# Editing a minibinder against a bacterial response regulatory domain

A lone histidine stood on one helix of the binding site, in a surface otherwise made largely of aliphatic side chains, glycines and acidic residues. The target was a bacterial response regulatory domain-containing protein, and the binder was a helical miniprotein of 63 residues.

Target sequence: MDGGEVERPDDHSTRARVLLADDHDLVLHKVGRLLDGEFDVIGKVRDGQALIDAAEWLRPDLLIVDISMPIMGGIEAAHRLMESGSKTKIVFLTVHEGSDLIGEALATGALGYVIKSRLASDLIAAARAALAGRLFISPSSLGP

Starting binder: MEKLNFQELVAYNAAFREYYKLKREYPEMTKEEYVEKFASVFKENGMDVEKGQRHMRRILARQ

All structures were models, and every effect on binding was predicted from them rather than measured.

At the start, the binder's helix 1 ran across the site, from F6 beside target I137 and L142 to Y20 at the target's histidine, H79. Helix 3 added contacts around target E104. Each round edited the incumbent, the best design so far, and was compared with it.

## Round 1: Y20E

The binder's Y20, on helix 1, hydrogen-bonded to target H79 and rested against M82, E83 and T108. When Y20E was applied, predicted binding went down sharply, and the starting design stayed. The variant could not be placed reliably. Glutamate removed the ring and would have brought negative charge near target E83, both plausible costs.

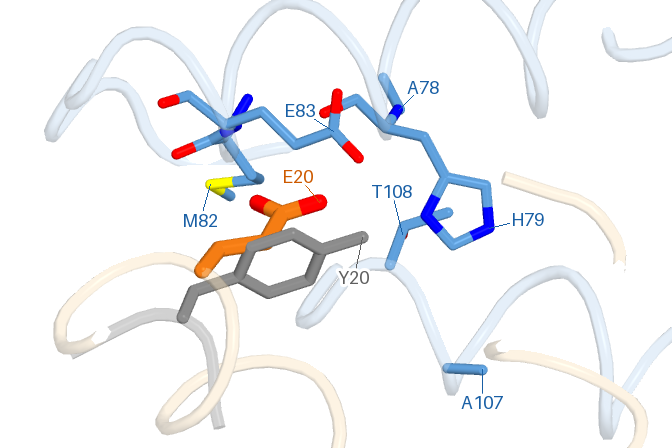
Y20E overlaid on the earlier pose near H79, M82, E83 and T108, with the old side chain gray, the new one orange and target residues blue. Here and below, any dashes link polar atoms that lie close in one sampled model; only those that persist from model to model count as bonds in the text.

## Round 2: Y20F/R62I

This round paired the loss of Y20's hydroxyl with replacement of the binder's R62, on helix 3, which formed a salt bridge with target E104. Incorporating Y20F/R62I reduced predicted affinity, and the pair was dropped. No dependable pose emerged. Neither new side chain could make its predecessor's polar interaction, but their effects could not be separated.

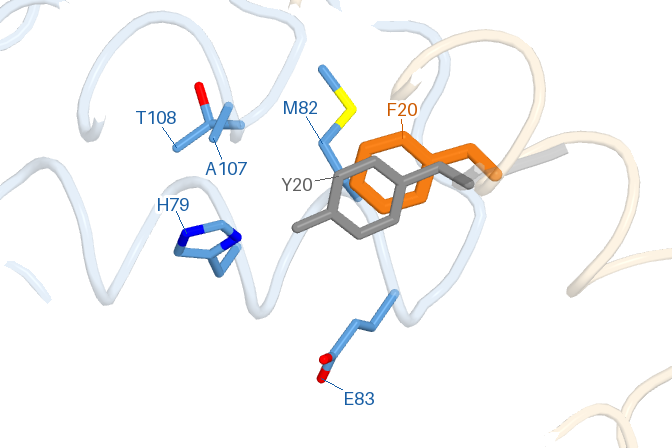
Y20F overlaid on the earlier pose, with target H79, M82, E83 and T108.

## Round 3: Y20Q

Glutamine, neutral and polar, replaced the binder's tyrosine beside target H79 and M82. Y20Q greatly weakened modelled binding and was discarded. Its placement was uncertain. Since glutamine carries no charge, repulsion was unlikely to be the whole explanation for round 1, and the missing ring became the common suspect.

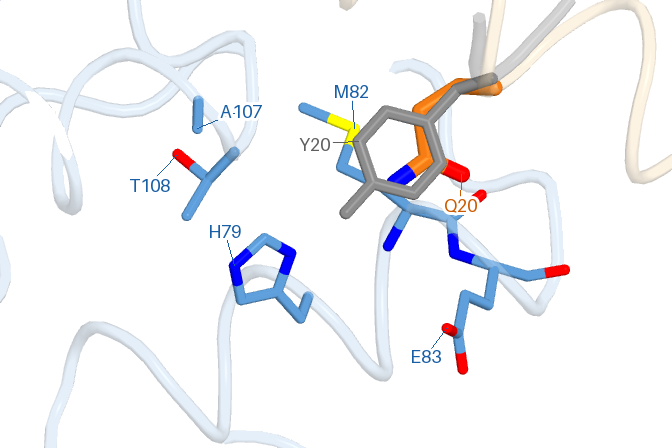
Y20Q superimposed on the earlier pose, with target H79, M82, E83 and T108.

## Round 4: F6L/R62K

The binder's F6, early in helix 1, touched target I137 and L142, while R62 paired with E104. With F6L/R62K applied, predicted binding went up, and the variant became the incumbent. L6 kept the contact with L142, and K62 had no consistent partner in this model. Leucine may have suited the aliphatic patch, but the contacts did not explain the gain, and neither edit was tested alone.

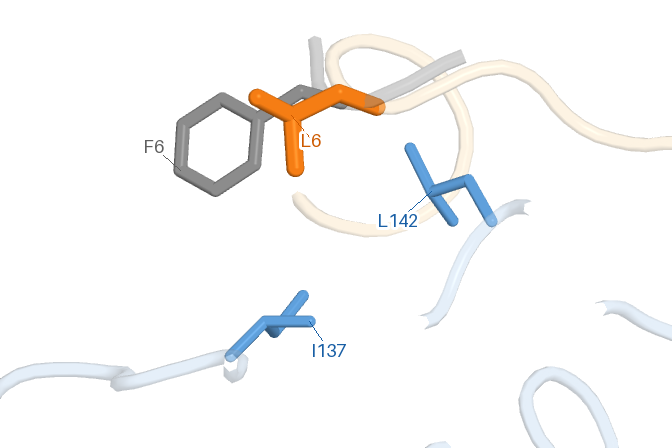
F6L beside target I137 and L142.

## Round 5: Y20F

Here the only change was removal of the hydroxyl from the binder's Y20, the hydrogen-bond partner of target H79. Incorporating Y20F reduced predicted affinity steeply, so tyrosine stayed. The model found no trustworthy arrangement for the complex. In this version of the binder, the hydrogen bond may have helped fix the pose.

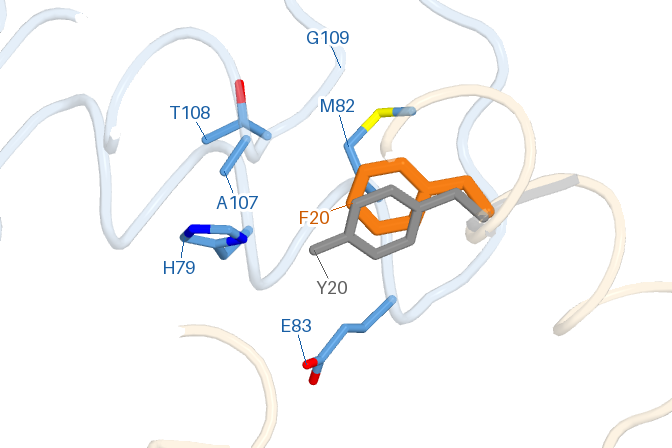
Y20F laid over the earlier pose, among target H79, M82, E83 and T108.

## Round 6: Y12L

The binder's Y12, on helix 1, lay against target G103 and A107. Y12L strengthened predicted binding and was carried forward. Leucine only grazed G103, so the gain did not come from added contact at this position. Glycine and alanine leave a helix surface shallow, and a less bulky neighbor perhaps let the binder settle more comfortably.

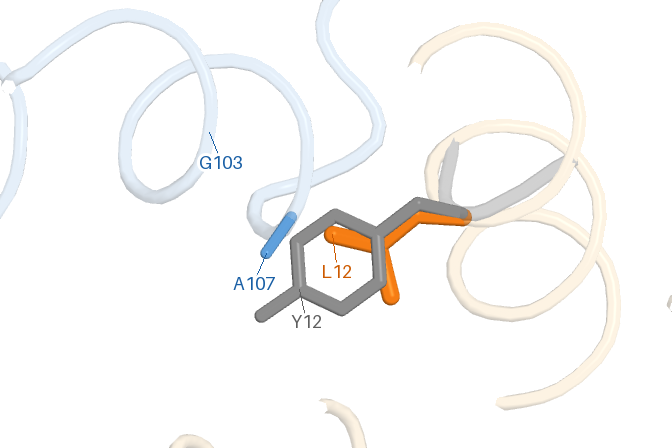
Y12L opposite target G103 and A107.

## Round 7: L12M/Q63R

The binder's L12 brushed target G103, and its terminal Q63 hydrogen-bonded to H79. When L12M/Q63R was applied, predicted binding stayed roughly flat, and the incumbent was retained. M12 made no lasting contact. R63 leaned against H79 and formed salt bridges with target E76 and E83, while the binder's K23 lost its hold on E83. The new charge pairs may simply have offset what was lost.

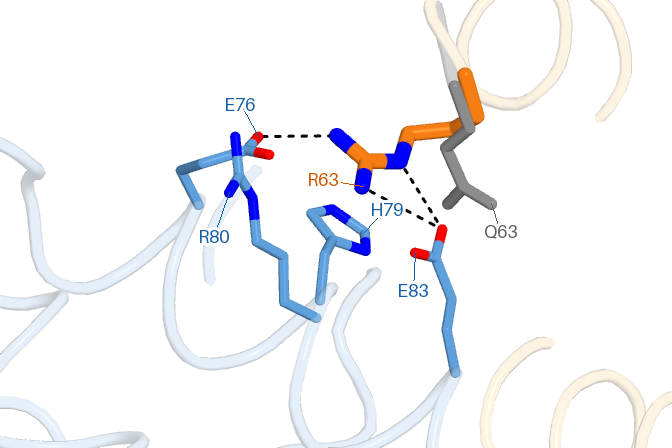
Q63R with target E76, H79, R80 and E83.

## Round 8: M1R/R24Q

The binder's M1, in the opening loop, had no regular partner, and R24, on helix 1, touched target G85 and K87. Incorporating M1R/R24Q boosted predicted affinity, and both edits were kept. R1 came lightly against target D100 and E104. Q24 stayed beside G85 and hydrogen-bonded to the backbone of E83. Positive charge had been added near acids and removed near a lysine, and either change could have helped.

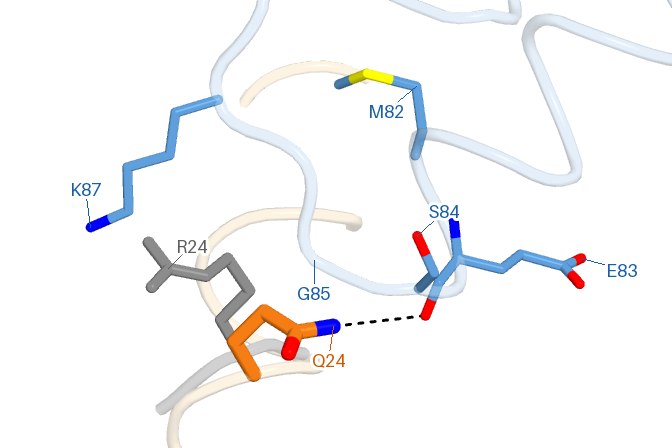
R24Q near target E83, G85 and K87.

## Round 9: Y20L

Leucine replaced the binder's Y20, which still bridged target H79, M82, E83 and T108. Y20L markedly weakened modelled binding and was rejected. L20 made only glancing contact with M82 and T108, and the binder's Q24 lost E83 and G85. Contacts gained elsewhere, including binder L6 with target I137, did not compensate. Hydrophobic character alone apparently could not replace the ring's breadth.

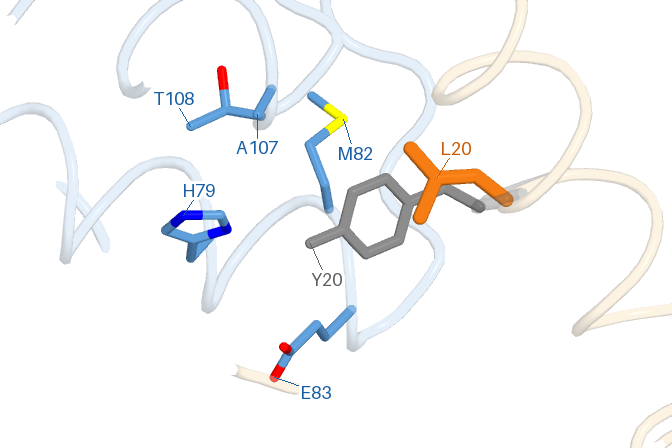
Y20L with target H79, M82, E83 and T108.

## Round 10: F38L

The binder's F38, on helix 2, had no persistent contact with the target. With F38L applied, predicted binding went up, giving a new incumbent. L38 also stayed clear of the target, so interface contacts offered no explanation. A change in the binder's internal packing was one possibility.

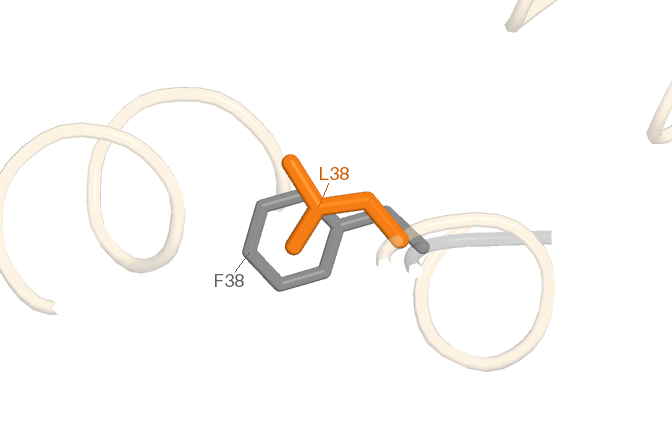
F38L, with no target residue close enough to be drawn.

## Round 11: Y20F

Phenylalanine was tried again in place of the binder's Y20, still hydrogen-bonded to target H79, now with the edits of rounds 6, 8 and 10 present. Incorporating Y20F left predicted affinity about the same, and the incumbent kept its tyrosine. F20 lay against H79, M82, E83 and T108. The ring alone seemed sufficient here, unlike in round 5, perhaps because the intervening edits had steadied the pose.

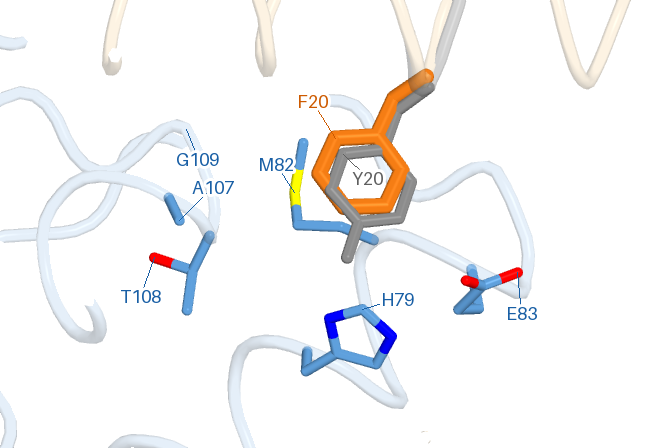
Y20F alongside target H79, M82, E83 and T108.

## Round 12: L9W

The binder's L9, on helix 1, nestled among target I102, L106 and L142. L9W severely weakened predicted binding and was not kept. The variant had no well-defined docking position. Tryptophan was probably too bulky for a hydrophobic patch that leucine already fitted.

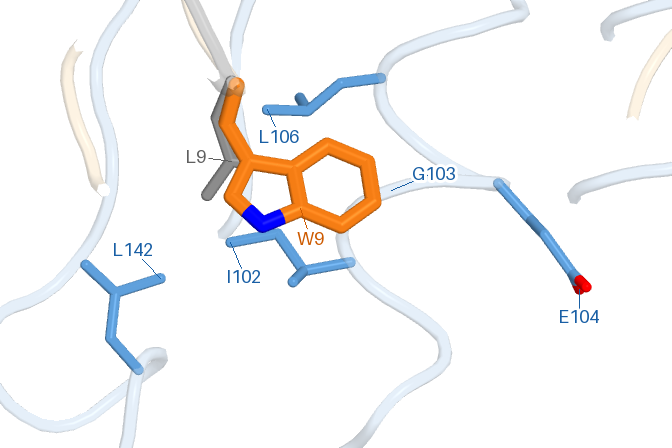
L9W overlaid on the earlier pose, with target I102, L106 and L142.

## Round 13: K3E/K62I

The binder's K3, in the opening loop, lightly touched target D100, and K62 by now formed a salt bridge with E104. When K3E/K62I was applied, predicted binding fell a long way, and both lysines stayed. The pose became unreliable. Both edits removed positive charge facing acidic residues, and E3 might have repelled D100, though neither edit could be singled out.

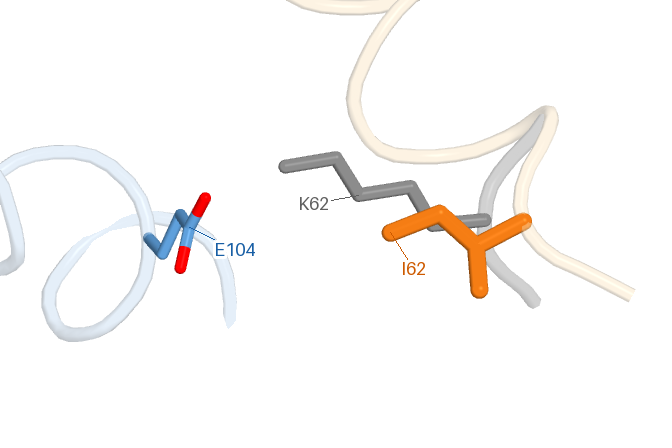
K62I superimposed on the earlier pose beside target E104.

## Round 14: F16Y

The binder's F16, midway along helix 1, rested on target A107. Incorporating F16Y greatly reduced predicted affinity, and the edit was dropped. Y16 still touched A107, but binder L12, K62 and Q63 lost their respective contacts with target G103, E104 and H79. The added hydroxyl may have found little room and shifted the binder.

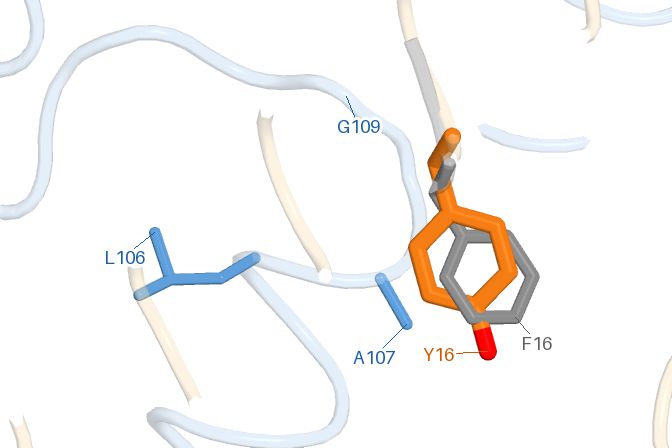
F16Y near target L106, A107 and G109.

## Round 15: L9F/Y20V

The binder's L9 sat among target I102, L106 and L142, and Y20 lay against the helix bearing H79. L9F/Y20V strongly weakened modelled binding, leaving the incumbent in place. No convincing pose was found. Added bulk at position 9 and a lost ring at position 20 each echoed earlier losses, so either could have been responsible.

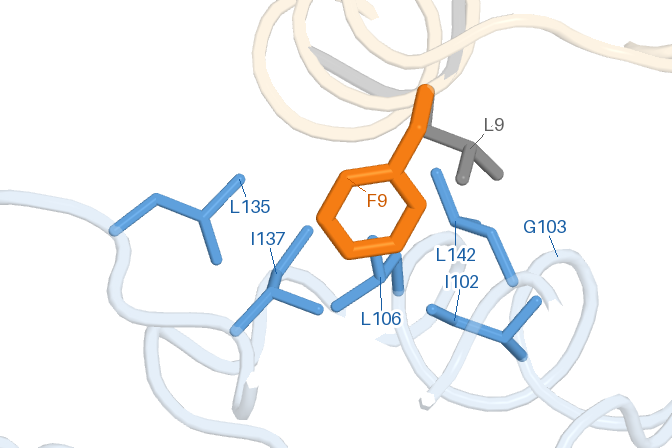
L9F laid over the earlier pose, among target I102, L106, I137 and L142.

## Round 16: N13Q

The binder's N13, on helix 1, hydrogen-bonded to the backbone of target L106 and A110 and touched L135. With N13Q applied, predicted binding went down steeply, so asparagine remained. The complex could not be modelled with confidence. Backbone partners have little freedom to adjust, and glutamine's extra methylene probably carried the amide out of register.

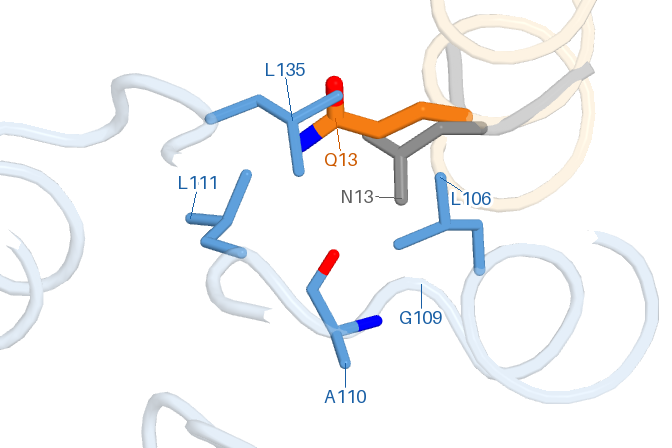
N13Q overlaid on the earlier pose, with target L106, A110 and L135.

## Round 17: F16I/R17P

On the binder's helix 1, F16 covered target A107, while R17 touched G109 and L111 and lay near the like-charged K89. Incorporating F16I/R17P sharply reduced predicted affinity, and the pair was discarded. The variant's position was unresolved. Proline could have disrupted the main binding helix, and isoleucine could have fitted poorly over A107, but the round isolated neither.

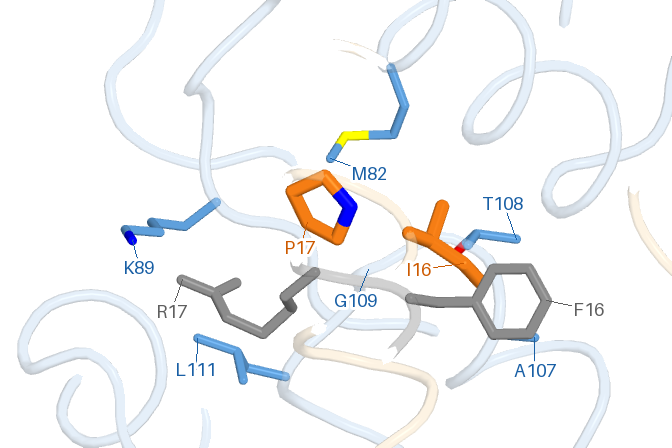
F16I/R17P near target K89, A107, G109 and L111.

## Round 18: Y20S

Serine, a hydroxyl without a ring, replaced the binder's Y20 at target H79, M82, E83 and T108. Y20S greatly weakened predicted binding and was not adopted. S20 held no stable contact, binder K23 lost its salt bridge with target E83, and Q24 left G85. Binder N13 and F16 gained contacts, without making up the loss. Serine was probably too short to reach across the gap.

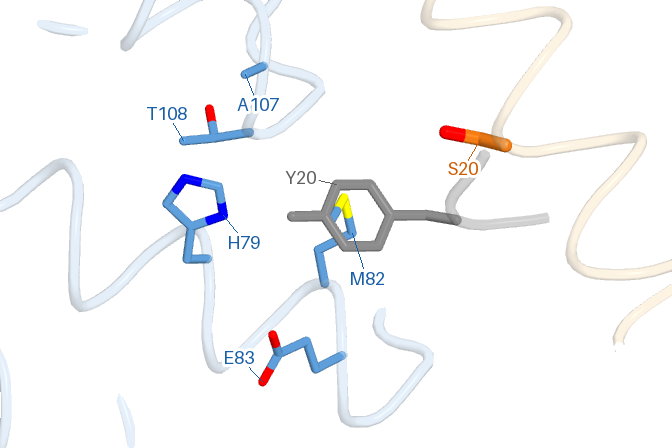
Y20S with target H79, M82, E83 and T108.

## The final design

The overall best was the incumbent from round 10, carrying M1R/F6L/Y12L/R24Q/F38L/R62K. It was predicted to bind far better than the start, and its interface was modelled with confidence, with binder R1 and K62 both forming salt bridges to target E104.

Final binder: REKLNLQELVALNAAFREYYKLKQEYPEMTKEEYVEKLASVFKENGMDVEKGQRHMRRILAKQ

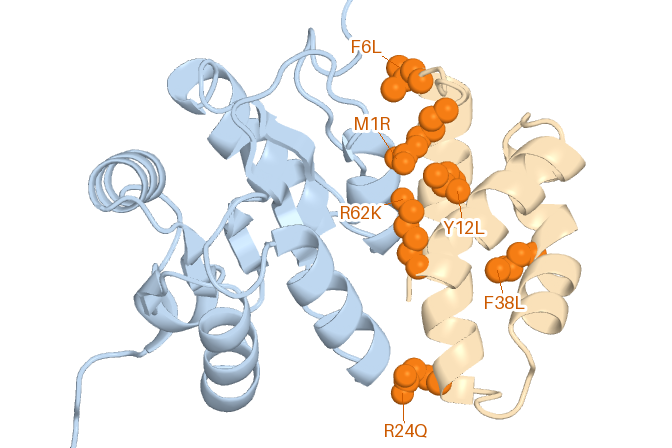
The whole final complex, with the target pale blue, the binder pale orange and side chains that differ from the start shown as orange spheres.

## What this target wanted from a binder

The predictions favored a binder whose helix 1 carried the interface through closely fitted side chains. Position 20 needed an aromatic ring against target H79, M82, E83 and T108. Tyrosine was the dependable choice, with phenylalanine matching it only in the most developed background. Position 13 favored asparagine for the backbone of target L106 and A110, position 16 phenylalanine over A107, and position 9 leucine against I102, L106 and L142.

Around that core, leucine was preferred to tyrosine at position 12, facing target G103, and to phenylalanine at position 38, away from the interface. Evidence from paired edits was also consistent with leucine at 6, glutamine at 24 and positive charge at 1, 3 and 62, near target D100 and E104.

The predictions argued against non-aromatic residues at 20, extra bulk at 9, a longer amide at 13 and an added hydroxyl at 16. Less directly, they discouraged proline within helix 1 and the removal of positive charge facing the target's acidic patch.